# Side-chain swaps in a nanobody against a MobA-like protein

The target was a MobA-like NTP transferase domain-containing protein from Micrococcaceae.

Target sequence: MTEAPTPGNQRPANTPKAGAGFDALVLAGGRGSRLGGADKAALTLHGQRLVDRVITAARSAGANQVVVIGPPHAGTEADRVVREEPAYGGPLAALAAGIRAVDSEWVMVLACDLQHPLAVATALRTASGMELGDGALLEDEEGHVQWLAGYYRTAAITTACKRLGDEVANAPLRRVLGELELHRIPVGERLSDDIDTPQALATARQSTKPVEPDDARGPGQPGAGRQASAPPTPN

Starting nanobody, numbered sequentially along the chain: EVQLVESGGGLVQPGRSLTLSCAASGFTFIFFAMGWYRQAPGKQRELVAAIVDGITIYADSVKGRFTISRDNAKNSIYLQMNSLRPEDTALYYCAAWTPGSPTPQYWGQGTQVTVSS

In silico complex, binder last:
């Protein structure tokens, strides 16, 4: 017996992608070696922990759940906290541990210390409207890919991590993520930066407090918001 | 009421340039990601370019040829299309994403671009 679809359940024809949703993984288990060994998850910017800024950004971009990979205190605002075993096995081991907690077809993978986490998460979410192959990630001005600012097919990461098995320990992220068919999203200066040196932290603390959703009521005035470049002269 | 109004479409020869504009009203412009989709006859609508807080996103088929930009003072986005090819022929739509949504909630009516000898 075949039921006809109801009129209100039809999606528009020719929509390039149905919204499948995504989970977020936030890697928060590293030491801040260039910050004197400080726990990066405990550092604050404008009264908010760096990791919490990223958790909030992922939720604001629409993540179904946010999983923090790191010590339990790093994930107090997350939906789940997991850890690679043994701890401090490097970012690929952390990713391999975290991917097992992902329930969605897609996963957004974020560093806990991004300087502009809302812009990053929103851009990656927006890019999900394209045909991505295995995913997309940000690329800085110098052409360096940002593995911990990316949006990936969960199965692709899972499969690659299983292939490596125990070799994920102390291995670079490119061993898994470099195998994937990825869209590169070039960004302007500093949008994909993280806070990993005393100079970066001091600079971020000297900046005007970032506009947050509950403080940002849509100023219609020039100079209050981020400005895009004007288009070139029309032909 | 939210409105997105495209303009700037037309008939051009291959290799030429065209600039599309989209004027937005009825929402707080700076909080929305904005972009351009296109739909060629018989094909599905595809994302061409998007701009999110200064980050620009391009489909592979248009990278290096198309440039999206945003003017918050005019509540507008633009698509500069250089080195146009016949396969760029399509109806081009302005689109806006509400915060937290993975797909656009608002669409313009479209502007036709035809690239032909």

All structures and outcomes described here are computed predictions that have not been verified by measurement.

## Trial 1: D53T, I57V, W97Y and G100A

When introduced together, D53T, I57V, W97Y and G100A were predicted to impair binding severely. In the binder's CDR2 loop, D53 had rested on target A119, and I57 on target A123, T126, A127 and M130. In CDR3, W97 had covered target T126, while G100 had shared a backbone hydrogen bond with target S60. The variant could not be placed reliably, leaving its contacts unknown, and the starting design remained the parent sequence.

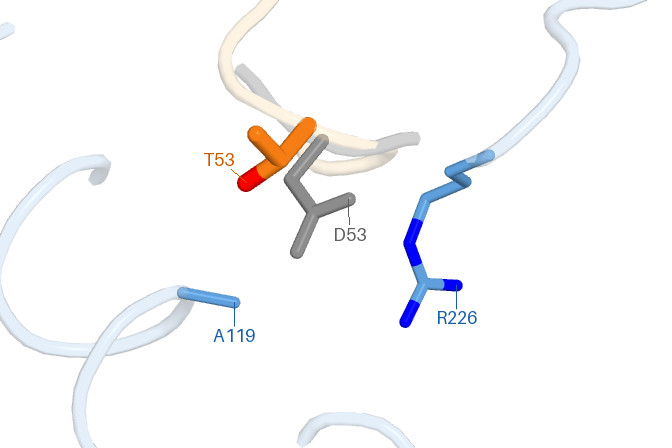
D53T overlaid on the parent's pose near target A119 and R226, with the old side chain gray, the new one orange and target residues blue. In every panel, a dashed line is a polar contact in that particular model; the description keeps to bonds found in a majority of the models.

## Trial 2: G54R and I55L

For G54R with I55L, predicted binding was sharply down. In CDR2, G54 had grazed target L191, and I55 had nestled against target A123, V187 and L191. No dependable pose emerged, and both swaps were dropped. The loop may have needed glycine's backbone freedom, or the hydrophobic patch may have preferred isoleucine's shape.

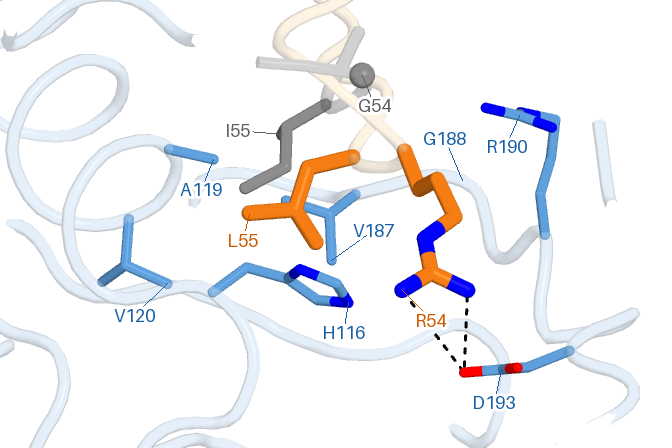
G54R and I55L near target A119, V120, V187 and R190.

## Trial 3: W97G

Compared with the parent sequence, the binder carrying W97G showed a large loss of predicted affinity. Glycine removed the CDR3 ring that had lain against target T126, and the variant had no clear binding position. This lone swap suggested that tryptophan supplied important packing, supported the loop, or both, so W97 stayed.

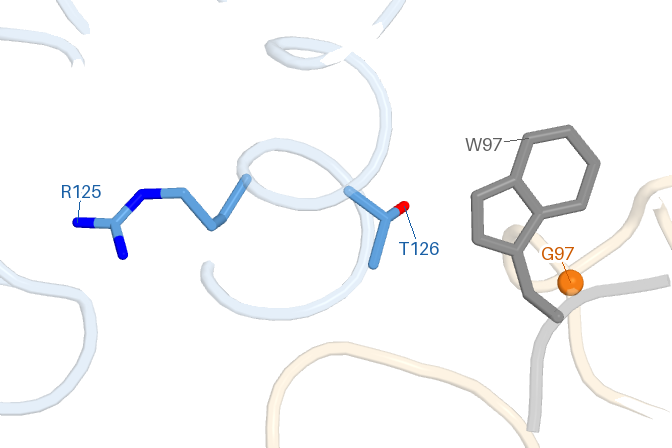
W97G beside target R125 and T126.

## Trial 4: T28H, F31L, A33M and D53S

The binder with T28H, F31L, A33M and D53S was expected to bind less avidly than the parent sequence. In CDR1, T28 and A33 had lacked steady contacts and F31 had leaned on target G218, while D53 in CDR2 had met target A119. The new pose was uncertain, and no single swap could be blamed. The set was discarded.

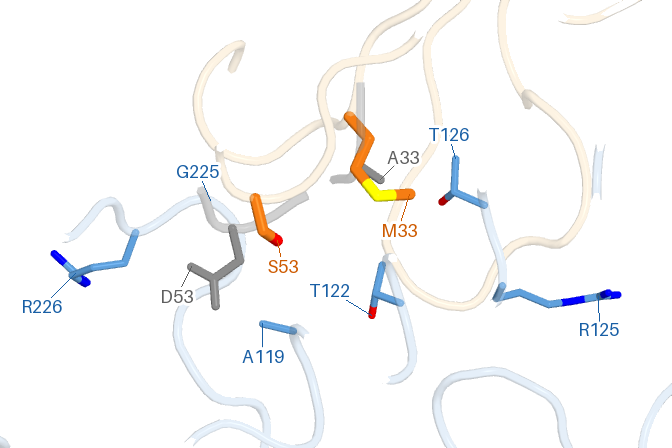
D53S and A33M with target A119, T122, R125 and T126.

## Trial 5: V52T and T56I

Introducing V52T and T56I into CDR2 greatly weakened modelled binding. V52 had sat against target T122, A123 and T126, whereas T56 had only brushed target I185 and P186. Threonine resembles valine in shape but adds a hydroxyl, which may have been costly to bury. No reliable pose was available to check this, and neither swap was kept.

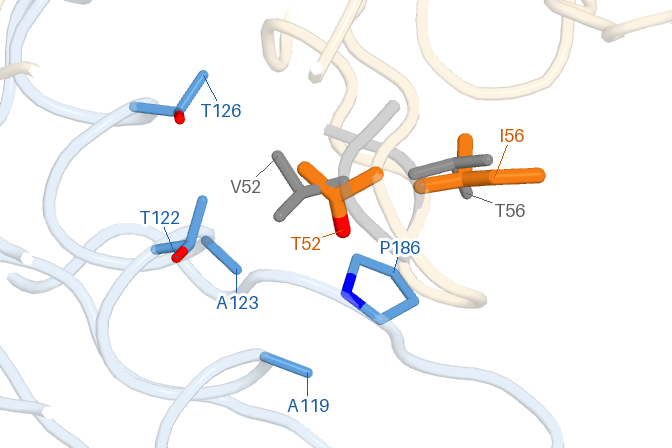
V52T and T56I with target T122, A123, T126 and P186.

## Trial 6: A50S and S101I

The prediction for A50S with S101I was that binding fell steeply. A50 in CDR2 had lightly touched target T126, and S101 in CDR3 had held no steady contact. The variant found no convincing pose, and those sparse contacts did not explain the loss. The parent sequence stood.

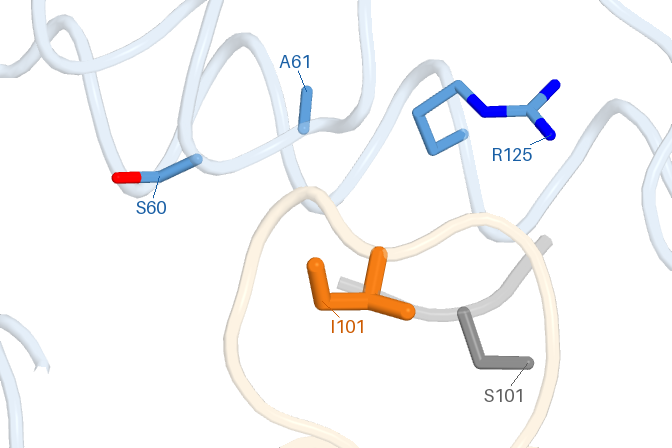
S101I near target S60, A61 and R125.

## Trial 7: I55V, I57L, T98D and P102Y

Relative to the parent sequence, the binder carrying I55V, I57L, T98D and P102Y lost much of its computed affinity. The CDR2 isoleucines had covered a largely hydrophobic target surface including A123, M130, V187 and L191. In CDR3, T98 had lacked a steady partner and P102 had skimmed target R125. Even conservative swaps may have spoiled the CDR2 fit, although the pose was unresolved and the CDR3 changes could equally have been responsible. None was retained.

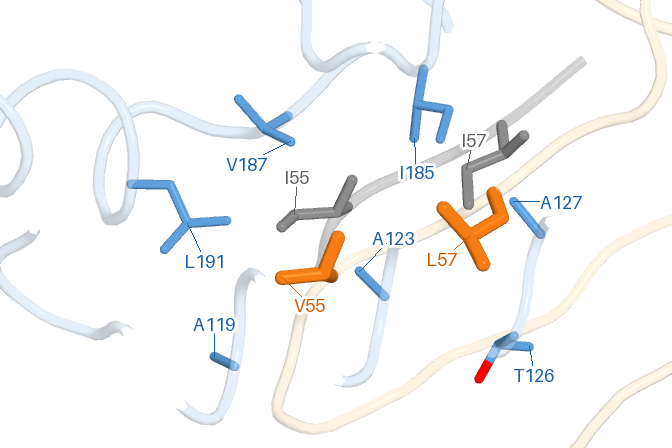
I55V and I57L among target A123, T126, A127, V187 and L191.

## Trial 8: A33Y

With A33Y alone, the binder was expected to bind far less avidly than the parent sequence. A33 in CDR1 had made no lasting target contact, yet the tyrosine variant could not be positioned with confidence and was set aside. A plausible reading was that the site lacked room for a bulky ring.

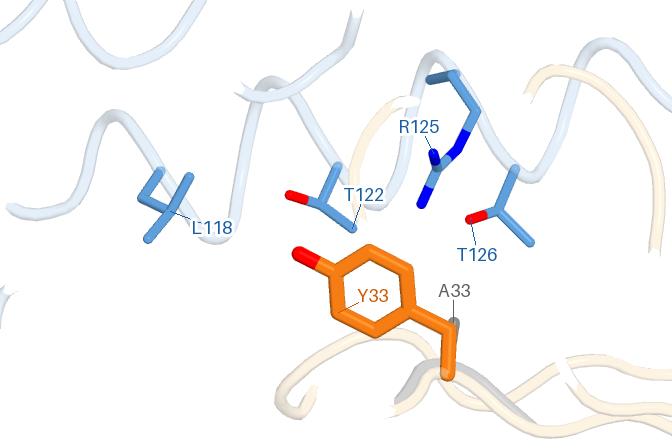
A33Y overlaid on the parent's pose near target L118, T122, R125 and T126.

## Trial 9: V52N and G54Q

Placed in CDR2, V52N and G54Q were predicted to impair binding heavily. V52 had fitted against target T122, A123 and T126, with G54 just reaching target L191. The new contacts could not be assigned, and the pair was rejected. As in trials 5 and 2, polarity at position 52 or a side chain at position 54 was a possible cause, though neither was tested alone.

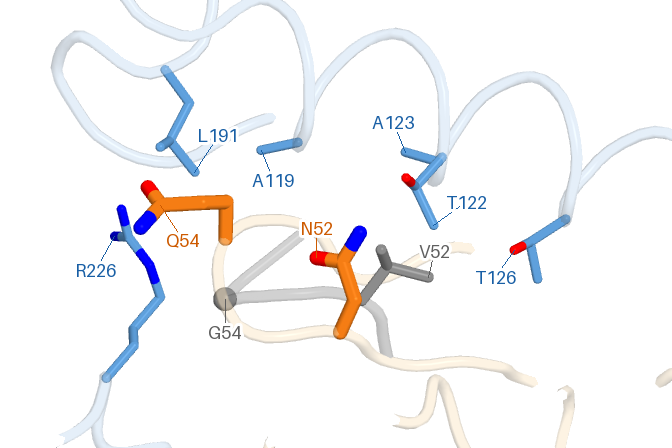
V52N and G54Q overlaid on the parent's pose near target T122, A123, T126 and L191.

## Trial 10: P99T and S101Y

For P99T with S101Y, computed binding was down by a wide margin. Neither original CDR3 residue had engaged the target steadily, and the variant had no trustworthy pose, so contacts offered no explanation. Losing proline might have loosened the loop. The parent sequence was unchanged.

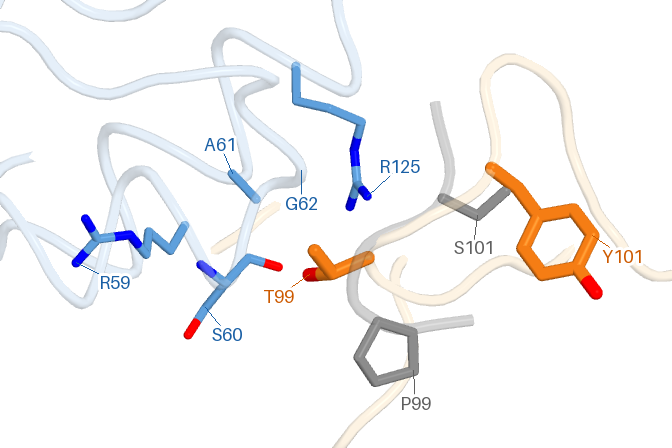
P99T and S101Y overlaid on the parent's pose near target S60, A61, G62 and R125.

## Trial 11: A33P

In comparison to the parent sequence, the binder carrying A33P showed a gain in predicted affinity. Where alanine had made no steady contact, proline lightly touched target T122 and T126. The pose shifted, bringing binder I57 onto target I185, binder P102 onto target A18 and binder W107 onto target T15. Proline's compact ring may have fitted where tyrosine could not, while also stiffening CDR1. A33P entered the parent sequence.

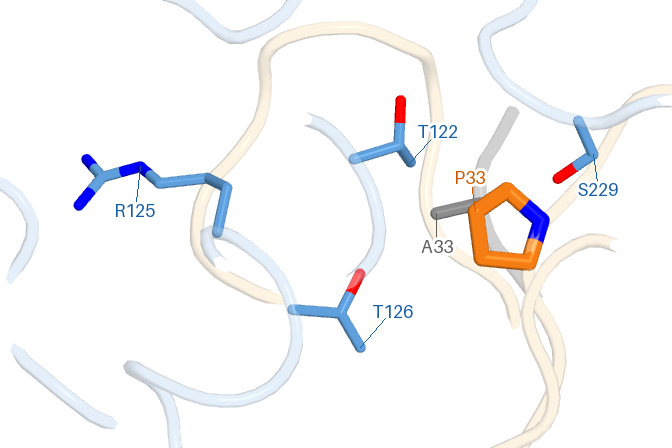
A33P beside target T122, R125 and T126.

## Trial 12: D53F and I55Q

The binder with D53F and I55Q was predicted to bind much less avidly than the new parent sequence. In CDR2, D53 had contacted target A119 and V211, and I55 had lain against target A119, A123, V187 and L191. Polar glutamine probably suited that nonpolar patch poorly, and phenylalanine may have crowded its neighbors. No credible pose emerged, and both swaps were abandoned.

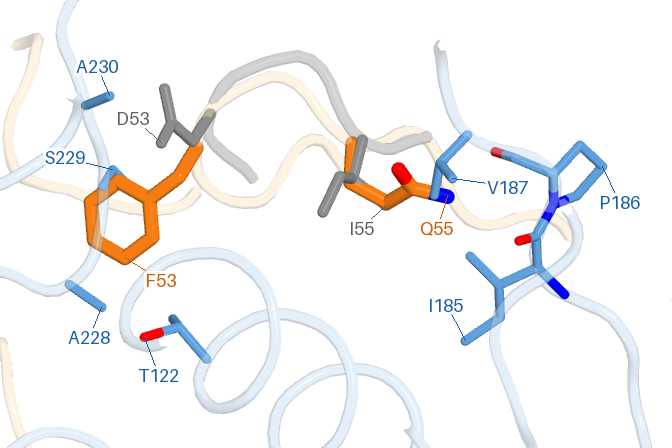
D53F and I55Q overlaid on the parent's pose near target T122, I185, P186 and V187.

## Trial 13: F29N and T98R

When added to the binder, F29N and T98R improved predicted binding. In CDR1, F29 had lacked a steady contact, whereas N29 grazed target A216. Position 98 in CDR3 had no steady partner before or after. As the pose shifted, the backbone of binder G100 traded its hydrogen bond with target S60 for one with target R125, and binder W107 left target T15. These exchanges did not clearly explain the gain. Both swaps joined A33P in the parent sequence.

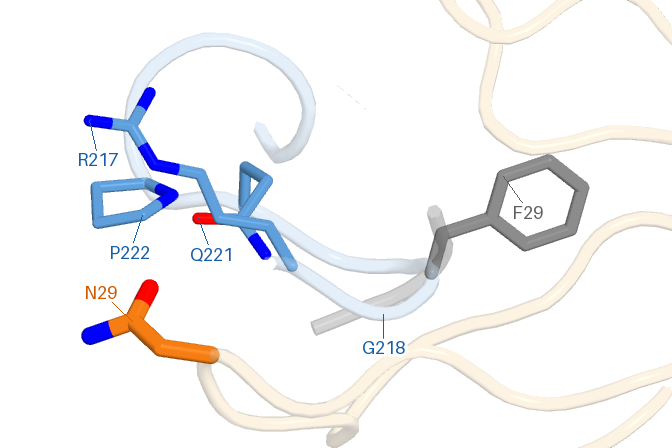
F29N near target R217, G218 and Q221, with the old binder overlaid on the new pose.

## Trial 14: I30R, F31L, T56K and A59D

For I30R, F31L, T56K and A59D together, modelled binding was up. In CDR1, F31 had only brushed target T122 and D214, but L31 settled against target L118, A119, V211 and P213, a hydrophobic group suited to leucine. Unlike I30, binder R30 just reached target E189, perhaps adding charge attraction. In CDR2, K56 kept threonine's light touch on target I185 and P186, and D59 gained a faint contact with target M130.

The pose moved again, pressing binder P33 against target T122 and binder P99 against target P213, while binder G100 lost its bond to target R125. F31L had also appeared in the losing set of trial 4, so despite its new packing it could not take sole credit. All four swaps were kept.

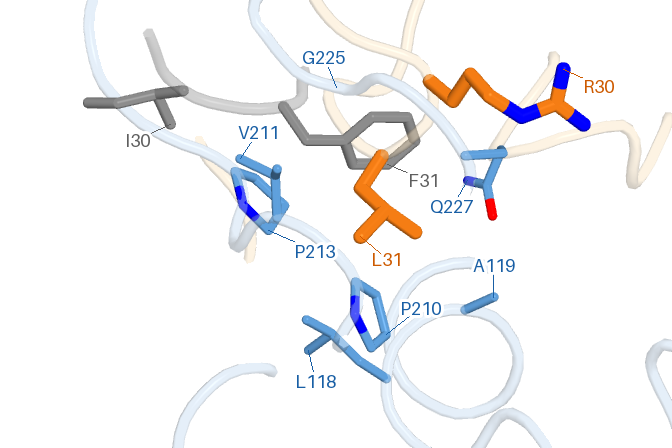
F31L and I30R near target L118, A119, V211 and P213, with the old binder overlaid on the new pose.

## The resulting design

The best design carried F29N, I30R, F31L, A33P, T56K, A59D and T98R. It was predicted to bind far better than the start, with a confidently modelled interface.

Final sequence: EVQLVESGGGLVQPGRSLTLSCAASGFTNRLFPMGWYRQAPGKQRELVAAIVDGIKIYDDSVKGRFTISRDNAKNSIYLQMNSLRPEDTALYYCAAWRPGSPTPQYWGQGTQVTVSS

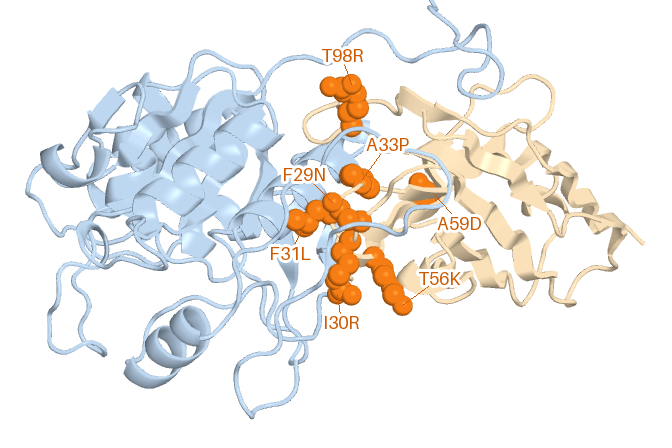
The whole final complex, with the target pale blue, the binder pale orange and side chains that differ from the start as orange spheres.

## What this target wants from a binder

The predictions favored a hydrophobic CDR2 core, with binder V52, I55 and I57 covering the target helix around A123 and T126 and reaching target I185, V187 and L191. Binder W97 added a large ring against target T126, and prolines 99 and 102 met target P213 and R125, respectively. Hydrogen bonds, never tested by swaps, linked binder D60 and the Y58 backbone to target H183, and binder K63 to the backbone of target R184.

Every predicted gain included a CDR1 swap. The favored loop had a compact proline at 33, the only swap shown to help alone, and leucine at 31 facing hydrophobic target residues. The predictions argued most directly against tyrosine at binder position 33 and glycine at 97. Every set that altered binder positions 52 to 55 or 57 also lost ground, so they favored leaving that core intact, without added polarity, bulk or altered branching.